# A minibinder against a TlpA family reductase

The target is a TlpA family protein disulfide reductase from Bacteroidales.

Target sequence: MRKILLLGLLTLLAASGSAQSHWPQLTVRDLRGRTHPLTAYAAERGVTLFVVWKTCCPNNIEMIDELHQVWSASDRDRWPVRVVLVSLDDQRTASRVRPLVSANGWGWEVIMDRNGDMARTYNIIMPPQWVACDPTGRELFRSKVTNGSLDAAIYYRELINTLKSQKP

Starting binder: PGLGELLARRERILQTIKRLEGELDEVYAAPDAQSKPGRARAMSLRVAIFIEETRLDRTEAAIEAKLAQ

This is the structural model for those sequences.
Amino acid sequence: MRKILLLGLLTLLAASGSAQSHWPQLTVRDLRGRTHPLTAYAAERGVTLFVVWKTCCPNNIEMIDELHQVWSASDRDRWPVRVVLVSLDDQRTASRVRPLVSANGWGWEVIMDRNGDMARTYNIIMPPQWVACDPTGRELFRSKVTNGSLDAAIYYRELINTLKSQKP
Amino acid sequence: PGLGELLARRERILQTIKRLEGELDEVYAAPDAQSKPGRARAMSLRVAIFIEETRLDRTEAAIEAKLAQ
């Protein structure tokens, strides 16, 4: 008699009890003004990296450009990172965001936080700042608050090291 | 590639990283470090170091695989 390998009902459901337990109940707007729950930005694996910036600030734009280069060169199959840009531009400057993202060709999703609800929820005082959350919304990584630019290559290495420390 | 070749590759990558880190230190120390060209040079070096570190990680994984055989 041959052993029958039962394809057991592999409910590969991640432990669903924590999938949304750490995400704030927050509705956000995308670059085109459409609304989404913040959980729509949850990564399936690895992290969602929220990159908080303003169009006013050349060091923010330089940081995002550096991030795009290191992200493009990184091993995202092994260390998945879903980048989501978070603009703190208010009503006066919000219209600058779409043309600038387009001109730079970054290709990432953008949250428009005009009223600052997301910034307040995450205790973000000023850009630039990074916040990385796992699929359940638990914060795993946050860039340090500095009086200078955020060196994207350095912080991305730290993020990768954080992800490495969580793999079995 | 054999283990000896992989170890030699690892050493060359480490030497490249050390050289690039020295070049970055020089750019930061320069009087024009905060100028637009100075910042662009520093960014290019930081990205180049990151690329070499990615190569190092892959090479070290390959060495570990050889040692496990």

Every structure and binding effect here comes from a predictive model, not from measurement.

## The binder's second helix

What happens when the starting binder, the first template, receives Phe50Tyr, Glu53Asp and Thr54Lys on its second helix?

Computed binding goes down, and the binder docks differently. Phe50 lay against target Val70, Ser74 and Tyr156, whereas Tyr50 and Lys54 find no lasting partner. Position 53 trades its salt bridge to target Arg157 for bridges to Arg32 and Arg34.

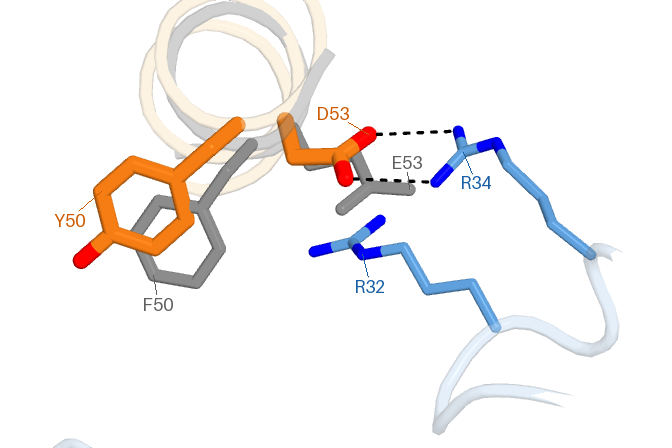
Phe50Tyr and Glu53Asp near target Arg32 and Arg34, with the old binder overlaid on the new pose (old side chains gray, new orange, target blue). In every panel, a dashed line is a polar contact in that particular model; the text follows the consensus of the predictions, so the two can differ.

How does Tyr28Gln, on the first helix, fare with Phe50Leu and Asp57Gln?

The variant is predicted to bind far worse and cannot be placed reliably. Leucine may fill the ring's space poorly, and glutamine lacks the charge that paired Asp57 with target Lys164. Tyr28 only grazed target Asp151.

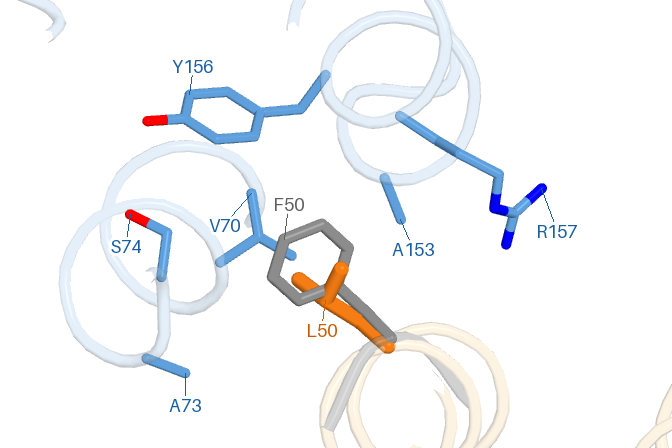
Phe50Leu, overlaid on the template pose, near target Val70, Ser74 and Tyr156.

What do Met43Arg, Glu52Asn and Thr54Val do together?

Computed binding rises sharply, and this becomes the template. Like methionine, Arg43 rests against target Glu66, but its positive charge plausibly suits that acidic neighborhood better. Position 52 still has no stable partner, Val54 brushes target Ala73 and Ser74, and binder Arg46 gains packing against target Ile154. No single mutation can take the credit.

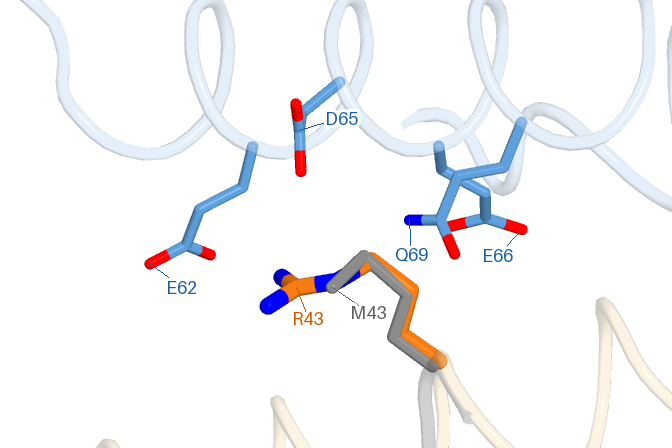
Met43Arg near target Glu62, Asp65, Glu66 and Gln69.

How does this template respond to Arg58Tyr?

The variant greatly underperforms in silico. Arg58 only skimmed target Asp75, while tyrosine packs against it and forms a hydrogen bond. However, binder Asp57 loses a salt bridge to target Arg78. These changes do not clearly explain so large a drop.

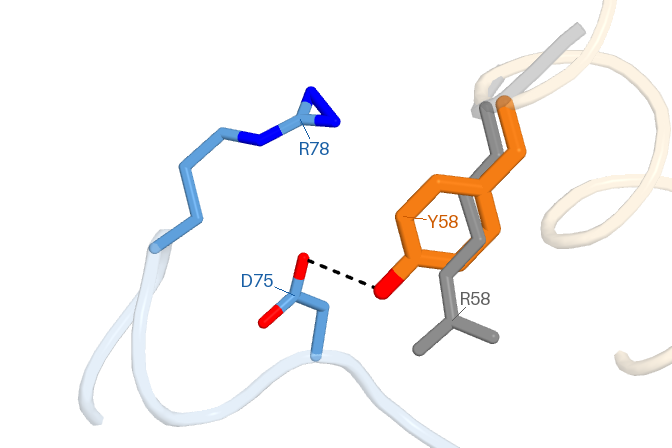
Arg58Tyr beside target Asp75 and Arg78.

## The middle and edge of the contact face

What follows from Arg43Tyr, Phe50Val and Glu53Asp?

Computed binding falls steeply, with no dependable pose. Valine probably cannot span target Val70, Ser74 and Tyr156 as phenylalanine did. Tyr43 removes a positive charge beside target Glu66, and Asp53 has less reach toward target Arg157.

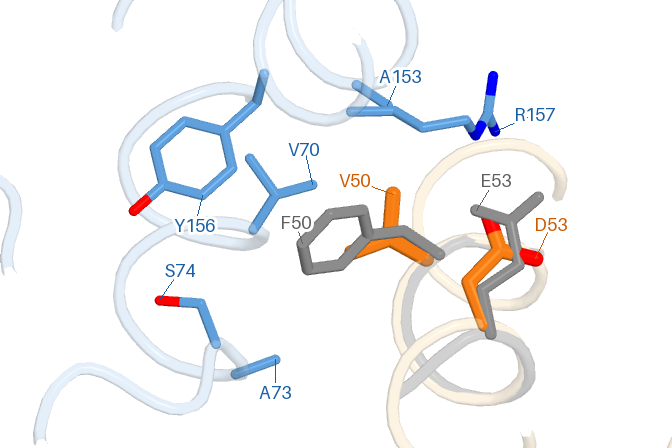
Phe50Val and Glu53Asp, overlaid on the template pose, near target Val70, Tyr156 and Arg157.

How do Arg39Met, Arg46Ala and Phe50Glu compare with the template?

This variant is predicted to bind much worse, and its placement is uncertain. It removes the charges linking binder Arg39 to target Glu62 and binder Arg46 to target Glu66 and Asp151. Glu50 would also bring a charge into a largely nonpolar site, which is usually costly.

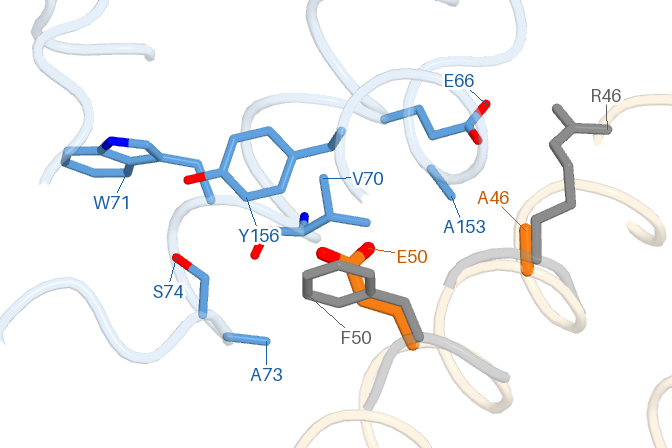
Arg46Ala and Phe50Glu, overlaid on the template pose, near target Glu66, Val70 and Tyr156.

What about Arg46Gln, Phe50Leu and Ala61Met?

The combination underperforms badly in silico, leaving the docking unresolved. Glutamine can form hydrogen bonds but cannot replace Arg46's salt bridges, and leucine is hydrophobic without Phe50's flat surface. Ala61 had only slight contact with target Arg78.

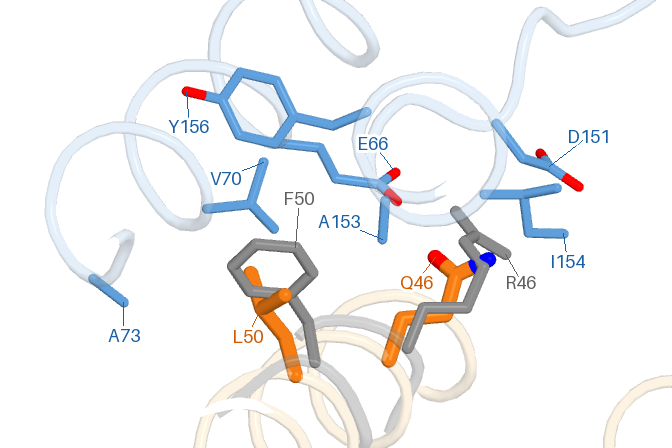
Arg46Gln and Phe50Leu, overlaid on the template pose, near target Glu66, Asp151 and Tyr156.

What does Ala61Ser do alone?

Computed binding stays about level, and the template is kept. Serine, like alanine, just brushes target Arg78, suggesting that this edge position accepts either small side chain.

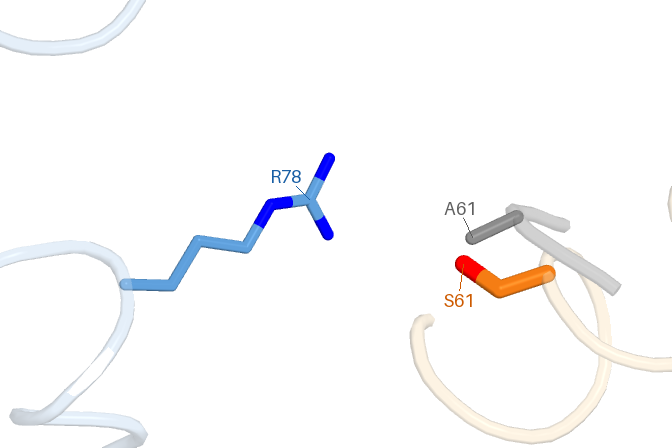
Ala61Ser beside target Arg78.

How does Phe50His fare?

It is predicted to bind far worse, with no trustworthy pose. Histidine keeps an aromatic ring but is smaller and more polar. This lone mutation suggests that the patch around target Val70 and Tyr156 favors a nonpolar ring.

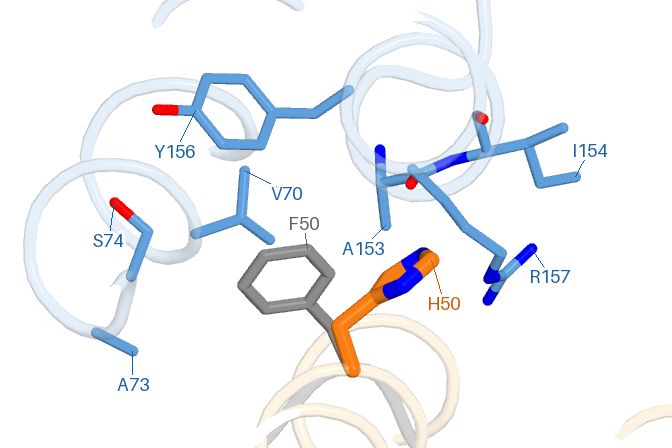
Phe50His, overlaid on the template pose, near target Val70, Ser74 and Tyr156.

## The arginines and their neighbors

What is the effect of Arg43His?

Computed binding drops a long way, and the binder's position becomes uncertain. Histidine is shorter than arginine and mostly neutral, so it probably loses both the packing against target Glu66 and the attraction to nearby acids.

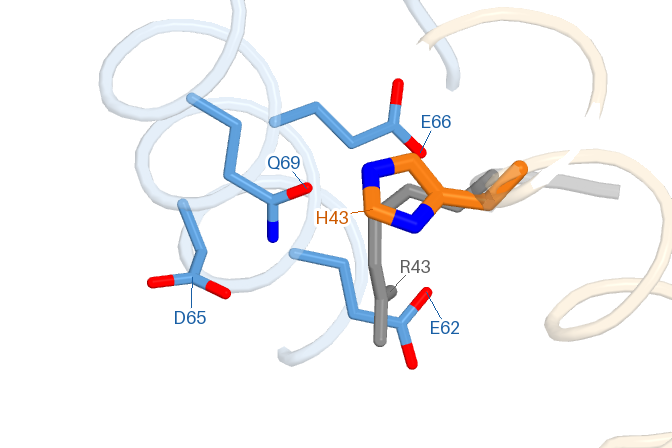
Arg43His near target Glu62, Asp65 and Glu66.

Where do Arg39Glu, Arg46Glu and Ile49Val lead?

The variant strongly underperforms in silico. Position 39 loses target Glu62, and Glu46 pairs with target Arg157 instead of Glu66 and Asp151. Position 49 still only grazes target Arg157. Binder Arg43 gains a bridge to target Glu66, but reversing charges against an acidic surface likely outweighs such gains.

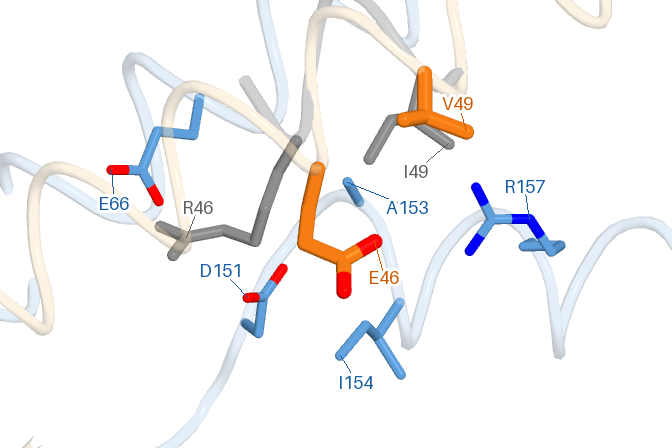
Arg46Glu and Ile49Val near target Glu66, Asp151, Ile154 and Arg157.

What comes of combining Arg43Tyr, Phe50Val and Arg58Gln?

Predicted binding is far worse, and no clear docking emerges. Arg58 had little contact with target Asp75, so the likelier causes are the lost charge beside target Glu66 and the lost ring at binder position 50. Both also featured in an earlier steep fall.

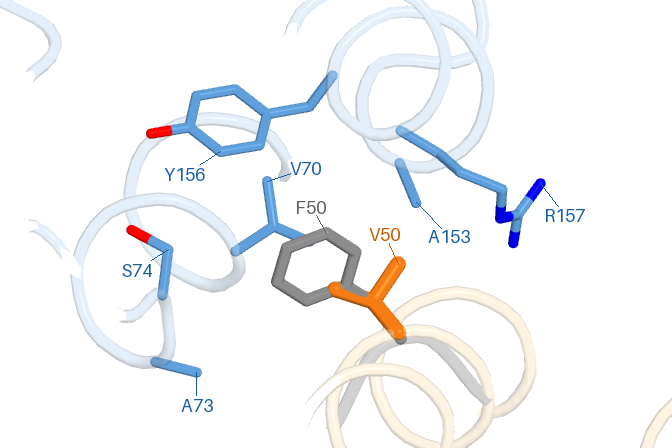
Phe50Val, overlaid on the template pose, near target Val70, Ser74 and Tyr156.

How do Arg39Ser, Arg46Gly and Phe50Ile perform?

They send computed binding sharply down, without a reliable pose. The replaced arginines' bridges to target Glu62, Glu66 and Asp151 cannot form. Glycine may also loosen the helix, and branched isoleucine may fit the ring's site poorly.

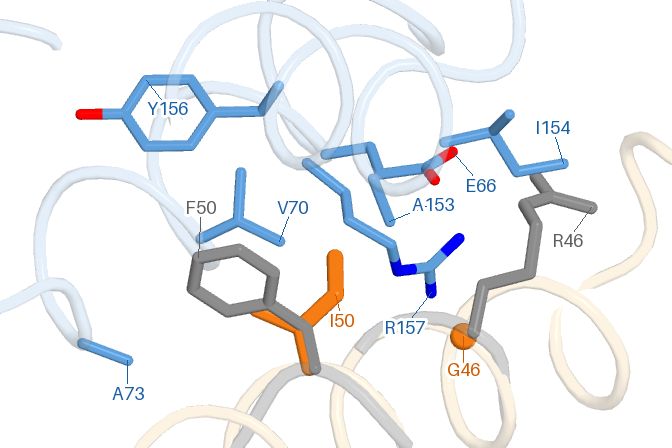
Phe50Ile and Arg46Gly, overlaid on the template pose, near target Glu66, Val70 and Tyr156.

## The helical turns around Val47

What does Val47Ile change?

The design is predicted to bind much worse. Valine sits against target Gln69, and isoleucine keeps that contact while also reaching target Glu66. The contacts alone do not explain the loss, though the extra carbon might crowd a glutamate that binder Arg43 and Arg46 already use.

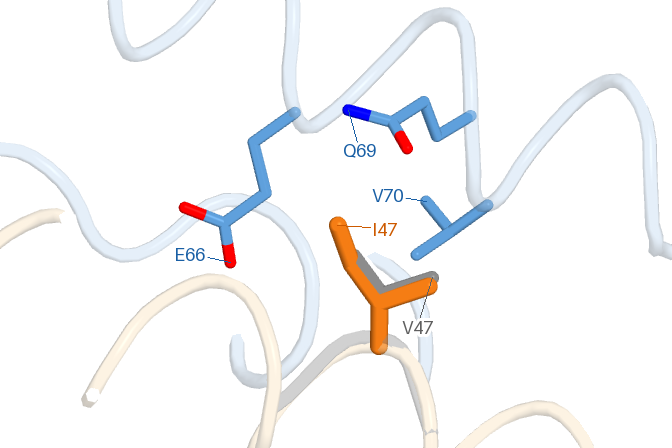
Val47Ile beside target Glu66, Gln69 and Val70.

What happens with Arg43His, Val47Ser and Asp57Gln?

Computed binding plunges, and the pose is in doubt. Arg43His caused a large loss alone and may suffice here. Serine also offers target Gln69 less packing surface, and Gln57 cannot keep the salt bridges to target Arg78 and Lys164.

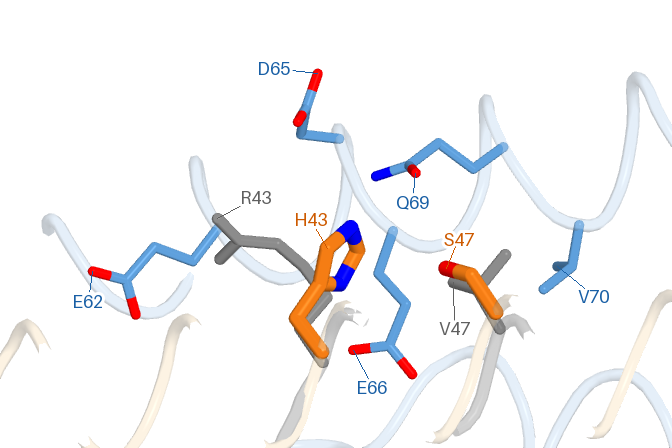
Arg43His and Val47Ser, overlaid on the template pose, near target Glu62, Glu66 and Gln69.

How does the template take Arg43Gln, Arg46Glu and Phe50Gln?

The result underperforms by a wide margin in silico, with no settled placement. In the template pose, Glu46 would face like charges on target Glu66 and Asp151. Gln43 removes further positive charge, and Gln50 puts a polar amide where the ring packed.

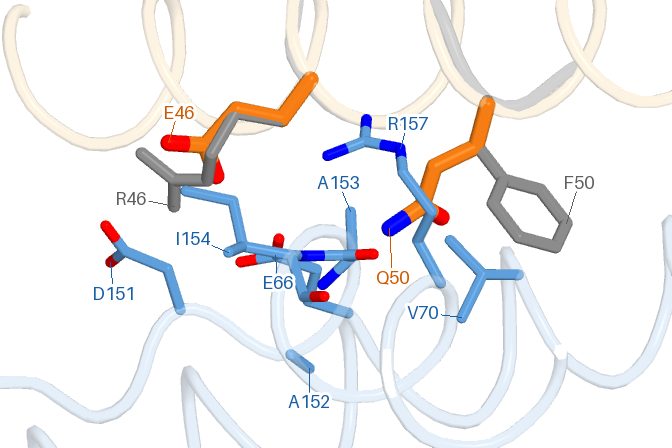
Arg46Glu and Phe50Gln, overlaid on the template pose, near target Glu66, Val70 and Asp151.

## From Arg39 to Glu53

What do the aromatic mutations Arg39Tyr, Phe50Trp and Glu53Trp produce?

Computed binding goes far down. Trp50 keeps the old ring's partners, adds target Arg157 and Ile160, and hydrogen bonds to the backbone of target Val70. Binder Arg43 also gains a bridge to target Asp65. Yet Tyr39 and Trp53 merely lean on target Glu62 and Arg157, respectively, without salt bridges. Lost charge at position 39 or excess bulk may be responsible.

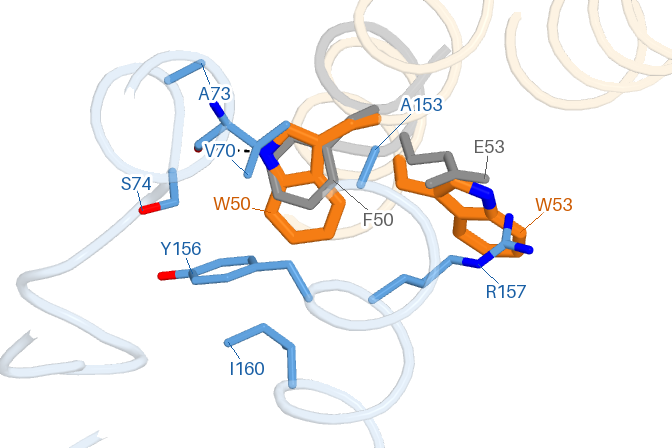
Phe50Trp and Glu53Trp near target Val70, Tyr156, Arg157 and Ile160.

What is the effect of Glu53Gln?

The variant outperforms the template in silico and replaces it. Glu53 packed against target Arg157 and formed a salt bridge with it, whereas Gln53 hardly reaches it. Binder Asp57 also loses its bridge to target Arg78. The contacts do not explain the gain, but less negative charge may suit this site's many acids.

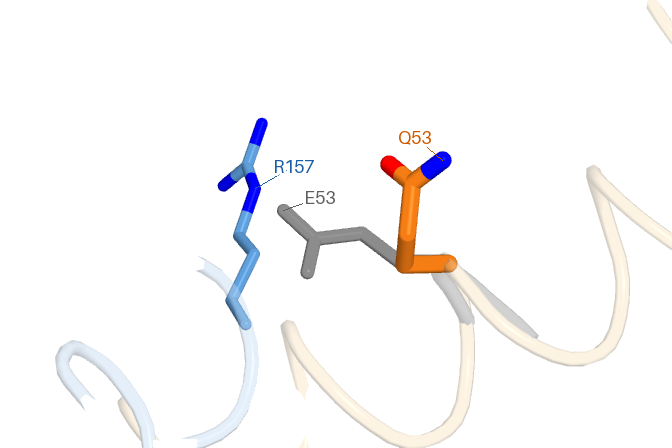
Glu53Gln beside target Arg157.

How do Arg39Leu, Arg43Met and Arg46Gln fare on this template?

They are predicted to weaken binding greatly, leaving no credible pose. In the template, Arg39 and Arg43 both bridge to target Glu62, and Arg46 to target Glu66 and Asp151. Neutral replacements cannot make these pairs, which probably explains the fall.

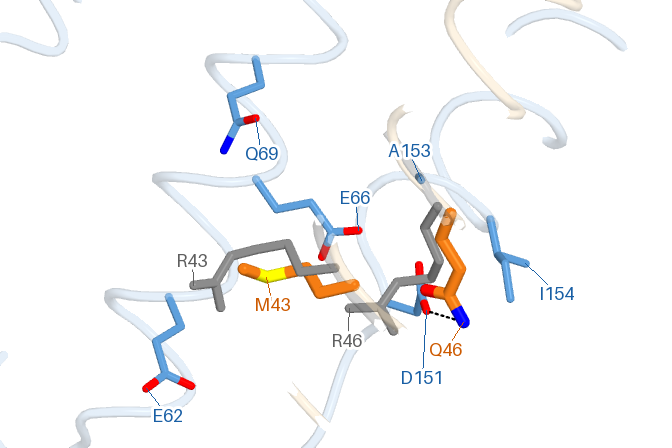
Arg46Gln and Arg43Met near target Glu62, Glu66 and Asp151.

## The whole interface

The best design carries Met43Arg, Glu52Asn, Glu53Gln and Thr54Val. It is predicted to bind far better than the start, with a confidently modelled interface.

Final binder: PGLGELLARRERILQTIKRLEGELDEVYAAPDAQSKPGRARARSLRVAIFINQVRLDRTEAAIEAKLAQ

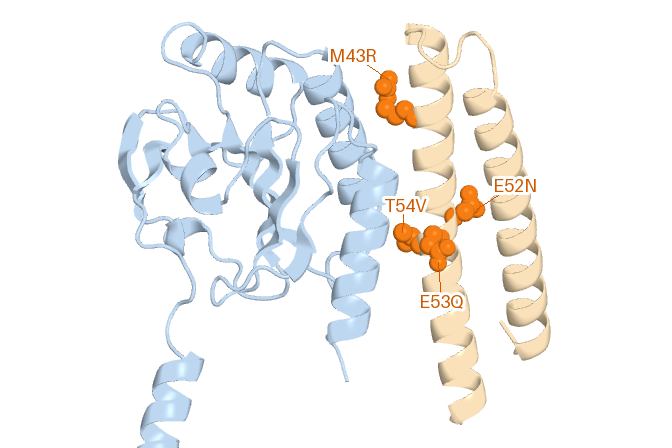
The final complex, with the target pale blue, the binder pale orange and side chains changed from the start as orange spheres.

The predictions favor a helix presenting arginines at positions 39, 43 and 46 to the target's acidic Glu62, Glu66 and Asp151. Beside them, they favor compact Val47 against target Gln69, and Phe50 against target Val70, Ser74, Tyr156 and Arg157. Binder Asp57 pairs with target Lys164. Single mutations support the choices at 43, 47 and 50, while the evidence for 39, 46 and 57 comes from combinations.

Toward the edge of the binder's contact face, the predictions prefer glutamine to glutamate at 53 and accept alanine or serine at 61. They disfavor neutralizing or reversing the arginines, histidine at 43 or 50, isoleucine at 47 and tyrosine at 58. Every variant that replaces Phe50 is predicted to bind worse, and added contacts alone do not ensure better computed binding.